# Fitting a nanobody to a VapC family toxin

A surface that mixes hydrophobic side chains, charges and exposed backbone poses a chemical problem: a binder must cover the nonpolar patches while finding partners for the polar groups it takes out of water. Here that surface belonged to a VapC family toxin from a type II toxin-antitoxin system of a Nitrospirota bacterium, and the binder was a 119-residue nanobody.

Target sequence: MNVKKKILLDSYAILAFLNKEKKYQIVLNLLKEARLGKRLLIMNQINAGEVYYHVKKRNLTENFDKFWKTFLMLPIEFICNDFELVIEAAKLKSIHSISFADCFAAATAIKENVSIVTGDPDFKKLKKKVSVEWLGY

Starting nanobody: QVKLQESGGGLVQPGESLTLSCAVSVRGFRIYQMGWYRQAPGKQREMVASIINPYYPRYLDSVKGRFTVSRDNTKNTVKLQMNSLKPEDTAIYYCNAIATKGSDAYDYWGQGTQVTVSS

A model of the two together, with the target as the first chain:
């Protein structure tokens, strides 16, 4: 029985990978490990929605439908949001000056007991609650 | 706890169809991935189909276009629709799940169901 490490990707991580930003290779390597069955990747559906509208709104691709199909085919489990999870995200939002979408990523990571891969500095505000694997800084 | 029970195997003629079903009983875990493996006599167990999310399942090349895996997360059930069956598809088919508790993940296996395609 192999213990496989689970890790959460937020929208920042996906966008950094797509734009080949500094340290994008960390995300690329995680995706390769997941394809090989050596790592489990999760992402909150709210943060997948952020990928959708950031790519579309900023016109980052010539063929959006092809991009979206390709994104959904990544070896990532997209985590649904039941009411309990929404409330956990809301509790974080009530205390911290970060976006509600980031609160969903954080609440998911806490519930799943995993680290978040991100370069979004807003996650420093959650340093006591969430482990972060930084994509730079 | 995670328990898997396959059903739907049997003896069929070439070109016929079967639907395998796997009922998953889970407590204290979340199911990350479900799939189907098969093992023919004298051969190693091989992945036939797997599904993490419903948008793009993965398949063994030799079954693409003939087999369809689907997952009902509400019922924790995975199904394998097997169309255009060939004698080479004869094997014991095993349901597999990767389940997580916290940061750790574990593989679980059913006992298998026999599929025999007569020549």
């Amino acid at each position: 029985m192999n213990v496989k490490k689970k890790i959460l990707l937020d929208s920042y991580a996906i966008l950094a990978f797509l734009n080949k930003e500094k340290k994008y290779q960390i995300v690329l390597n995680l995706l390769k490990e997941a394809r090989l069955g050596k790592r489990l990747l999760i992402m909150n559906q709210i943060n997948a929605g952020e990928v959708y509208y950031h790519v579309k709104k900023r016109n980052l691709t010539e063929n959006f439908d092809k991009f979206w199909k390709t994104f959904l085919m990544l070896p990532i489990e997209f985590i649904c949001n039941d009411f309990e999870l929404v409330i956990e995200a809301a509790k974080l939002k009530s205390i911290h000056s970060i976006s509600f979408a980031d609160c969903f990523a954080a609440a998911t990571a806490i519930k799943e007991n995993v680290s978040i891969v991100t370069g979004d500095p807003d996650f420093k505000k959650l340093k006591k609650k969430v482990s972060v694997e930084w994509l730079g800084y | 706890q995670v328990k898997l029970q396959e059903s739907g195997g049997g003896l069929v003629q070439p070109g016929e169809s079967l639907t395998l079903s796997c009922a998953v009983s889970v407590r204290g875990f979340r199911i990350y991935q479900m799939g189907w493996y098969r093992q023919a006599p004298g051969k190693q167990r091989e992945m036939v189909a797997s599904i993490i999310n419903p948008y793009y399942p993965r398949y063994l090349d030799s079954v693409k276009g003939r087999f369809t895996v689907s997952r009902d997360n509400t019922k924790n059930t995975v199904k394998l629709q097997m169309n255009s069956l060939k004698p080479e598809d004869t094997a014991i088919y095993y349901c597999n799940a990767i389940a997580t508790k916290g940061s750790d993940a574990y593989d679980y296996w059913g006992q298998g169901t026999q599929v025999t395609v007569s020549s």

Residues are numbered sequentially along each chain, not by an antibody convention. All structures and effects on binding were computed, and none was tested experimentally. Each trial made one mutation in the best design so far, called the incumbent, within the nanobody's binding loops, CDR1 to CDR3.

## Trial 1: Y32K

Y32 in CDR1 lay against target L40, I42 and E77 and hydrogen-bonded to the backbone of target L41. Once Y32K was made, the predicted interaction was severely undermined, and tyrosine was kept. The lysine variant could not be placed with confidence. A possible attraction to target E77 was apparently no substitute for a ring that supplied both packing and a hydrogen bond.

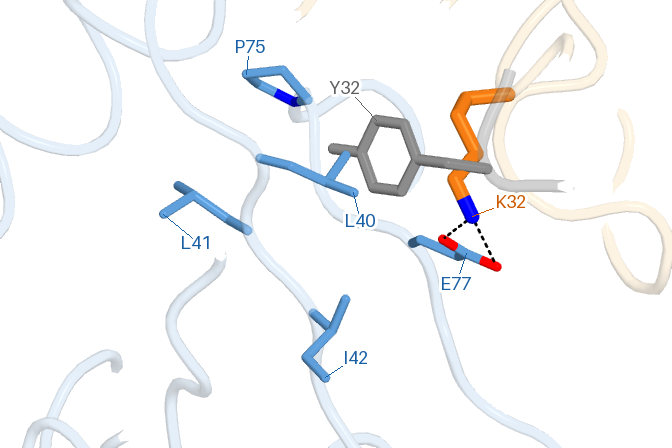
Y32K is shown with the old side chain in gray, the new one in orange, and target L40, L41, I42, P75 and E77 in blue. Each close-up shows one of several predicted models, with close polar atoms joined by dashes; the description keeps to bonds found in a majority of the models.

## Trial 2: Y56N

Y56 in CDR2 rested on target M73. The Y56N variant was predicted to bind worse and was discarded. No reliable binding geometry emerged, but a small polar amide probably made a poorer partner for methionine than an aromatic ring.

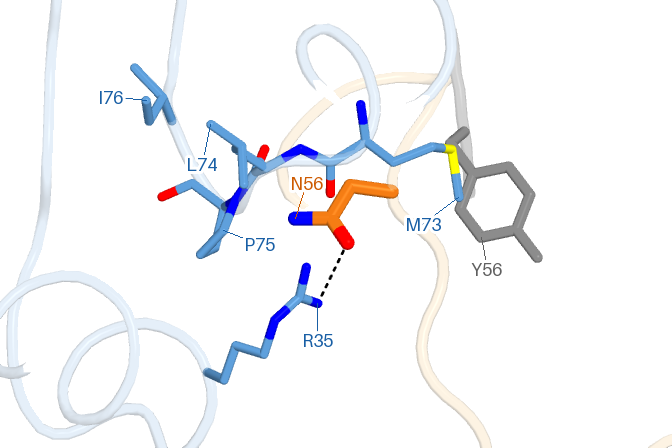
Y56N is shown with target R35, M73, L74, P75 and I76.

## Trial 3: D104Y

D104 in CDR3 touched target V3. The modeled interface after D104Y was plausibly more stable, and this variant became the incumbent. Tyrosine contacted the same valine, while binder N53 lost a hydrogen bond to the backbone of target L72. A ring likely suited the nonpolar valine better than a carboxylate, which is costly to strip of water.

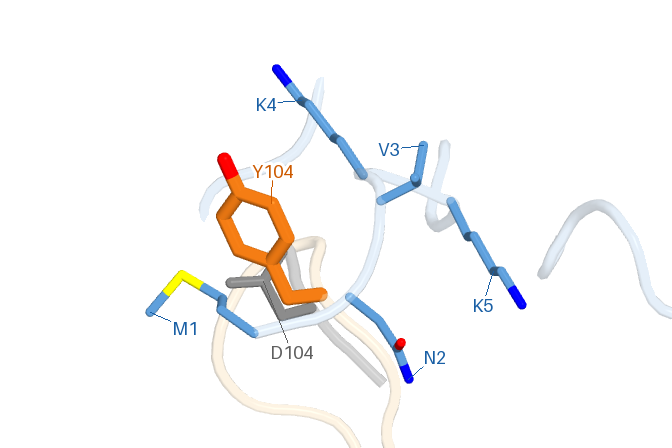
D104Y is shown with target M1, N2, V3, K4 and K5.

## Trial 4: R30G

R30 in CDR1 formed salt bridges with target E77 and E112, although it also lay near the target's positive K111. Once R30G was made, the computed interaction weakened, so arginine stayed. Glycine made no persistent contact, and binder Y106 left target M1. The salt bridges had presumably outweighed any repulsion from the lysine.

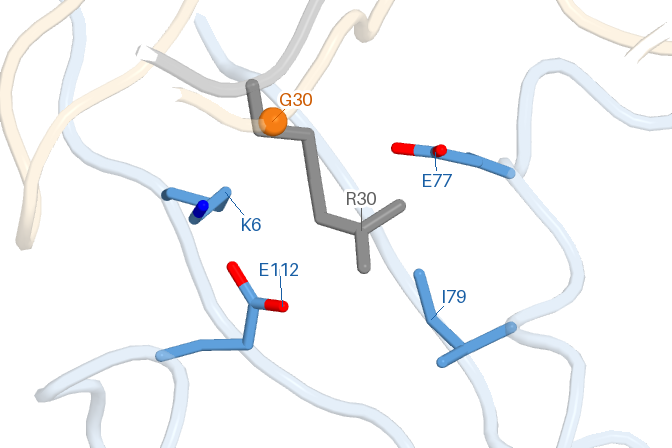
R30G is shown with target K6, E77, I79 and E112.

## Trial 5: Y106Q

Y106 in CDR3 leaned on target M1. The Y106Q variant was predicted to bind about as well, leaving the incumbent in place. Glutamine still reached the methionine, suggesting that this contact needed no ring. Other shifts, including a new salt bridge from binder D107 to target K4, brought no net benefit.

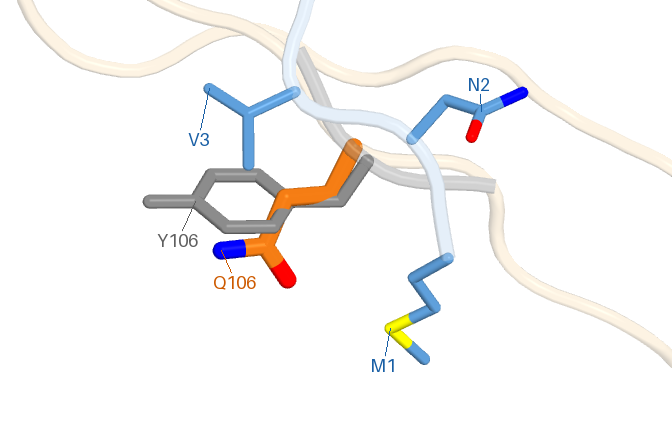
Y106Q is shown with target M1, N2 and V3.

## Trial 6: Y55M

Y55 in CDR2 packed against target L72. The modeled interface after Y55M was plausibly less stable, and the mutation was dropped. Methionine only grazed the leucine, and binder Y32 lost target I42, although contacts formed elsewhere. A flexible chain seemed to cover this patch less well than a broad ring.

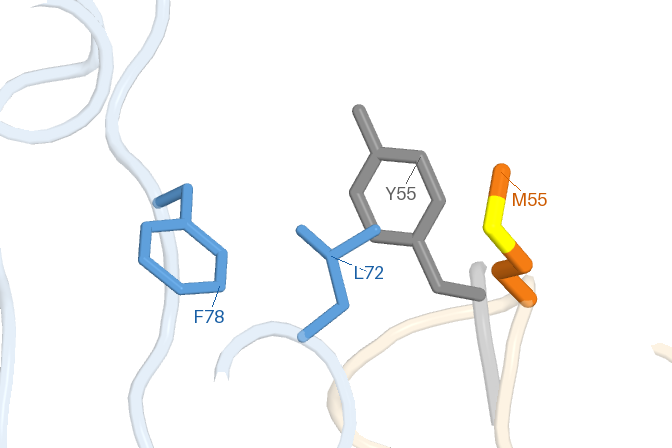
Y55M is shown with target L72 and F78.

## Trial 7: Y56R

Arginine replaced binder Y56, the partner of target M73. Once Y56R was made, the predicted interaction was greatly weakened, and the incumbent stood. Arginine touched target M73, L74 and P75 and hydrogen-bonded to the M73 backbone, but it also approached target R35. Repulsion between these positive charges may have outweighed the added contacts.

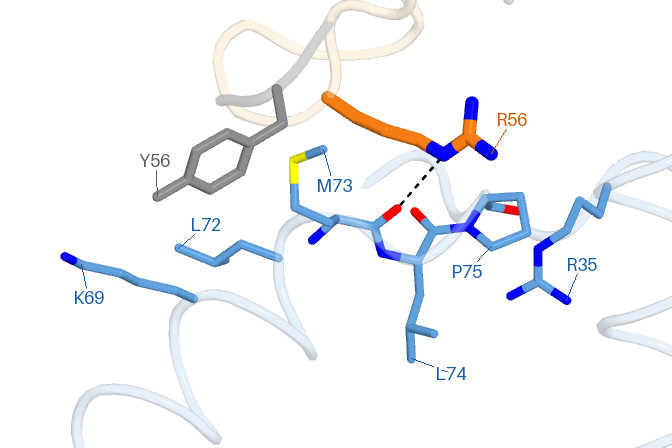
Y56R is shown with target R35, K69, L72, M73, L74 and P75.

## Trial 8: N53Y

N53 in CDR2 hydrogen-bonded to the backbone of target I76 and touched target F78. For the N53Y variant, predicted binding was worse, so asparagine remained. Tyrosine gave up both contacts and settled against target C80, probably because it was too large to fit where the short amide met the backbone.

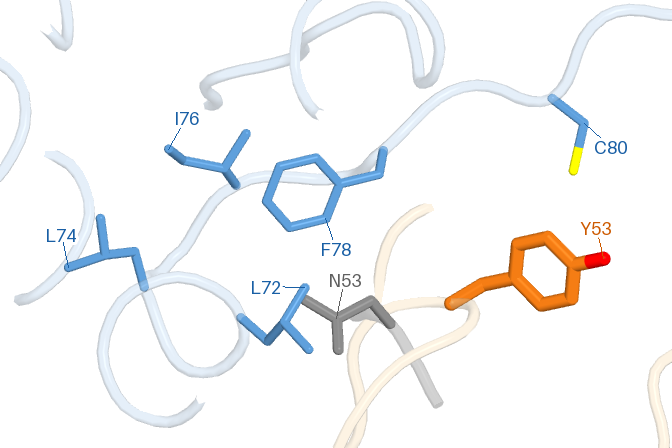
N53Y is shown with target L72, L74, I76, F78 and C80.

## Trial 9: Y56I

Binder Y56, resting on target M73, was changed to isoleucine. The modeled interface after Y56I was plausibly far less stable, and tyrosine was retained. Isoleucine contacted target L72 and M73, but binder Y55 lost target L72, binder Y32 lost target I42, and binder N53 lost its backbone hydrogen bond. Binder R58 also neared the like-charged target R35. The branched side chain may have fitted at its neighbors' expense.

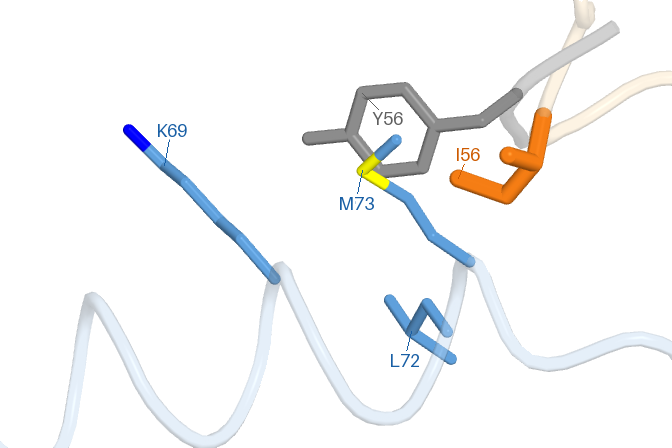
Y56I is shown with target K69, L72 and M73.

## Trial 10: N53L

Leucine replaced binder N53, which had engaged target I76 and F78. Once N53L was made, the computed interaction was badly undermined, and the variant was set aside. Its placement was uncertain. Leucine resembles asparagine in size but has no side-chain hydrogen-bonding group, which suggested that the bond to the target backbone mattered.

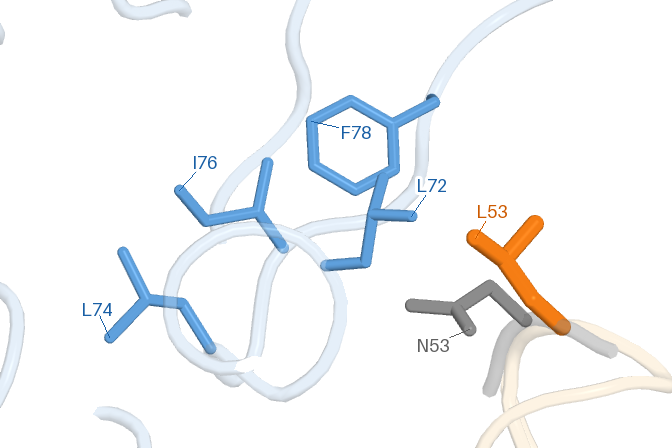
N53L is shown with target L72, L74, I76 and F78.

## Trial 11: I98L

I98 in CDR3 only brushed target L40. The I98L variant was expected to bind much like the incumbent and was not adopted. Leucine met target L40 more fully, but binder A105 lost that contact, and binder S103 lost a backbone hydrogen bond to target K6. Gains here and in CDR2 apparently balanced the losses.

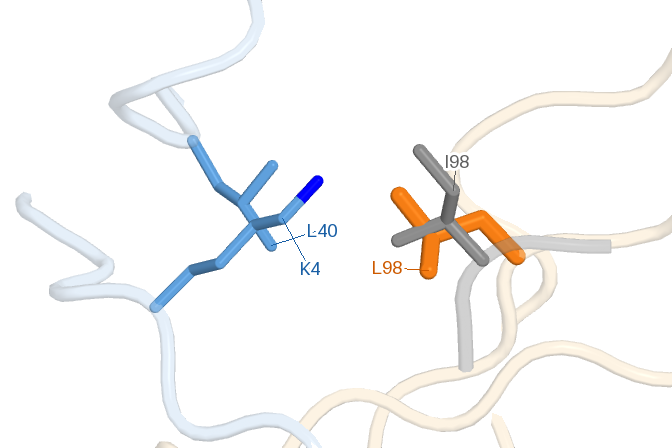
I98L is shown with target K4 and L40.

## Trial 12: Y55R

Binder Y55, lying against target L72, became arginine. The modeled interface after Y55R was plausibly less stable, so the incumbent held. Arginine found no lasting partner and, among other shifts, binder N53 lost its hydrogen bond to target I76. As with methionine, losing the ring's packing was a likely cause.

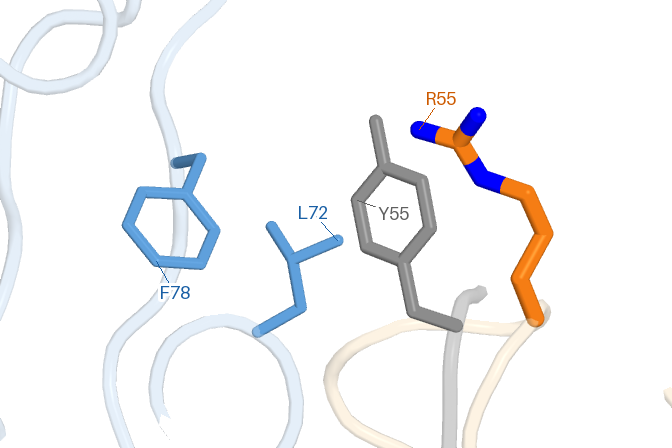
Y55R is shown with target L72 and F78.

## Trial 13: Y106W

Binder Y106, beside target M1, was enlarged to tryptophan. Once Y106W was made, the predicted interaction was essentially preserved, and the incumbent was unchanged. Tryptophan kept the contact, while binder D107 gained a salt bridge to target K4 and binder S103 lost its bond to target K6. Together with Y106Q, this suggested a tolerant position.

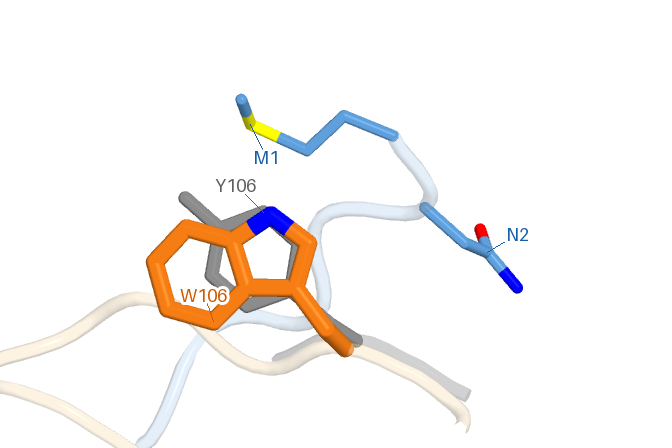
Y106W is shown with target M1 and N2.

## Trial 14: P57I

P57 in CDR2 had no sustained contact with the target. The P57I variant was predicted to bind better and became the incumbent, carrying D104Y with it. Isoleucine made no sustained contact either. However, binder Y32 gained packing against target L41 and a hydrogen bond to the target P75 backbone, and binder Y56 reached target L74, while binder Y106 left target M1. Removing proline's backbone constraint may have let the loops settle more closely.

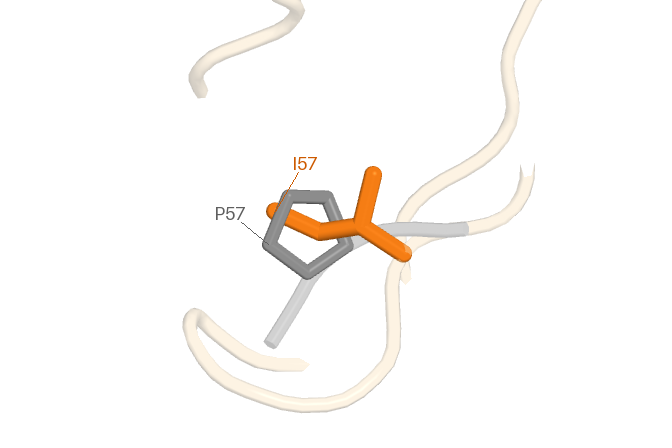
P57I is shown with no target residue close enough to draw.

## Trial 15: D107E

D107 in CDR3 lacked a consistent partner on the target. The modeled interface after D107E was plausibly as stable as before, and aspartate was kept. Glutamate also went unpaired, although binder Y56 gained contact with target M73. Lengthening an unengaged acid probably changed little.

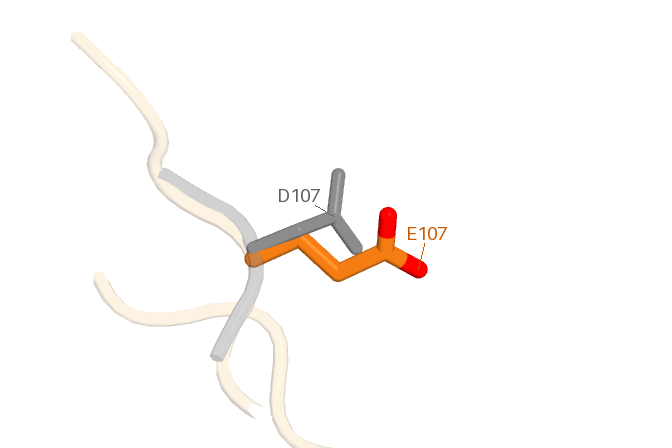
D107E is shown with no target residue close enough to draw.

## The resulting design

The best design carried D104Y and P57I. It was predicted to bind far better than the starting nanobody, with moderate confidence in the modeled interface.

Final sequence: QVKLQESGGGLVQPGESLTLSCAVSVRGFRIYQMGWYRQAPGKQREMVASIINPYYIRYLDSVKGRFTVSRDNTKNTVKLQMNSLKPEDTAIYYCNAIATKGSYAYDYWGQGTQVTVSS

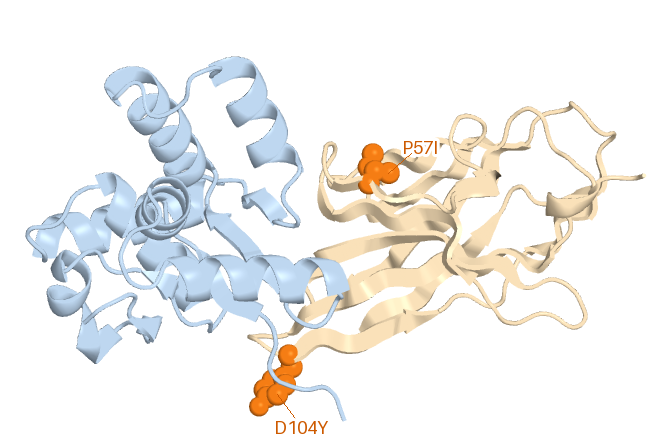
The final complex is shown with the target in pale blue, the binder in pale orange, and the D104Y and P57I side chains as orange spheres.

## What this target wants from a binder

The predictions favored tyrosine at binder position 32, covering target L40 to I42 and hydrogen-bonding to the backbone, and tyrosines at 55 and 56 over the hydrophobic target stretch from L72 to P75. They also favored a short amide at 53 for the target I76 backbone and arginine at 30 beside target E77 and E112.

In CDR3, binder T100, G102 and S103 hydrogen-bonded to target K6, although none was varied. Tyrosine was preferred to aspartate at binder position 104, against target V3, while the mutations tried at 98, 106 and 107 made little difference. At CDR2 position 57, isoleucine was preferred to proline, probably through an indirect effect.

The predictions argued against replacing the rings at 32, 55 and 56, removing the amide at 53 or the arginine at 30, and placing positive charge near target R35.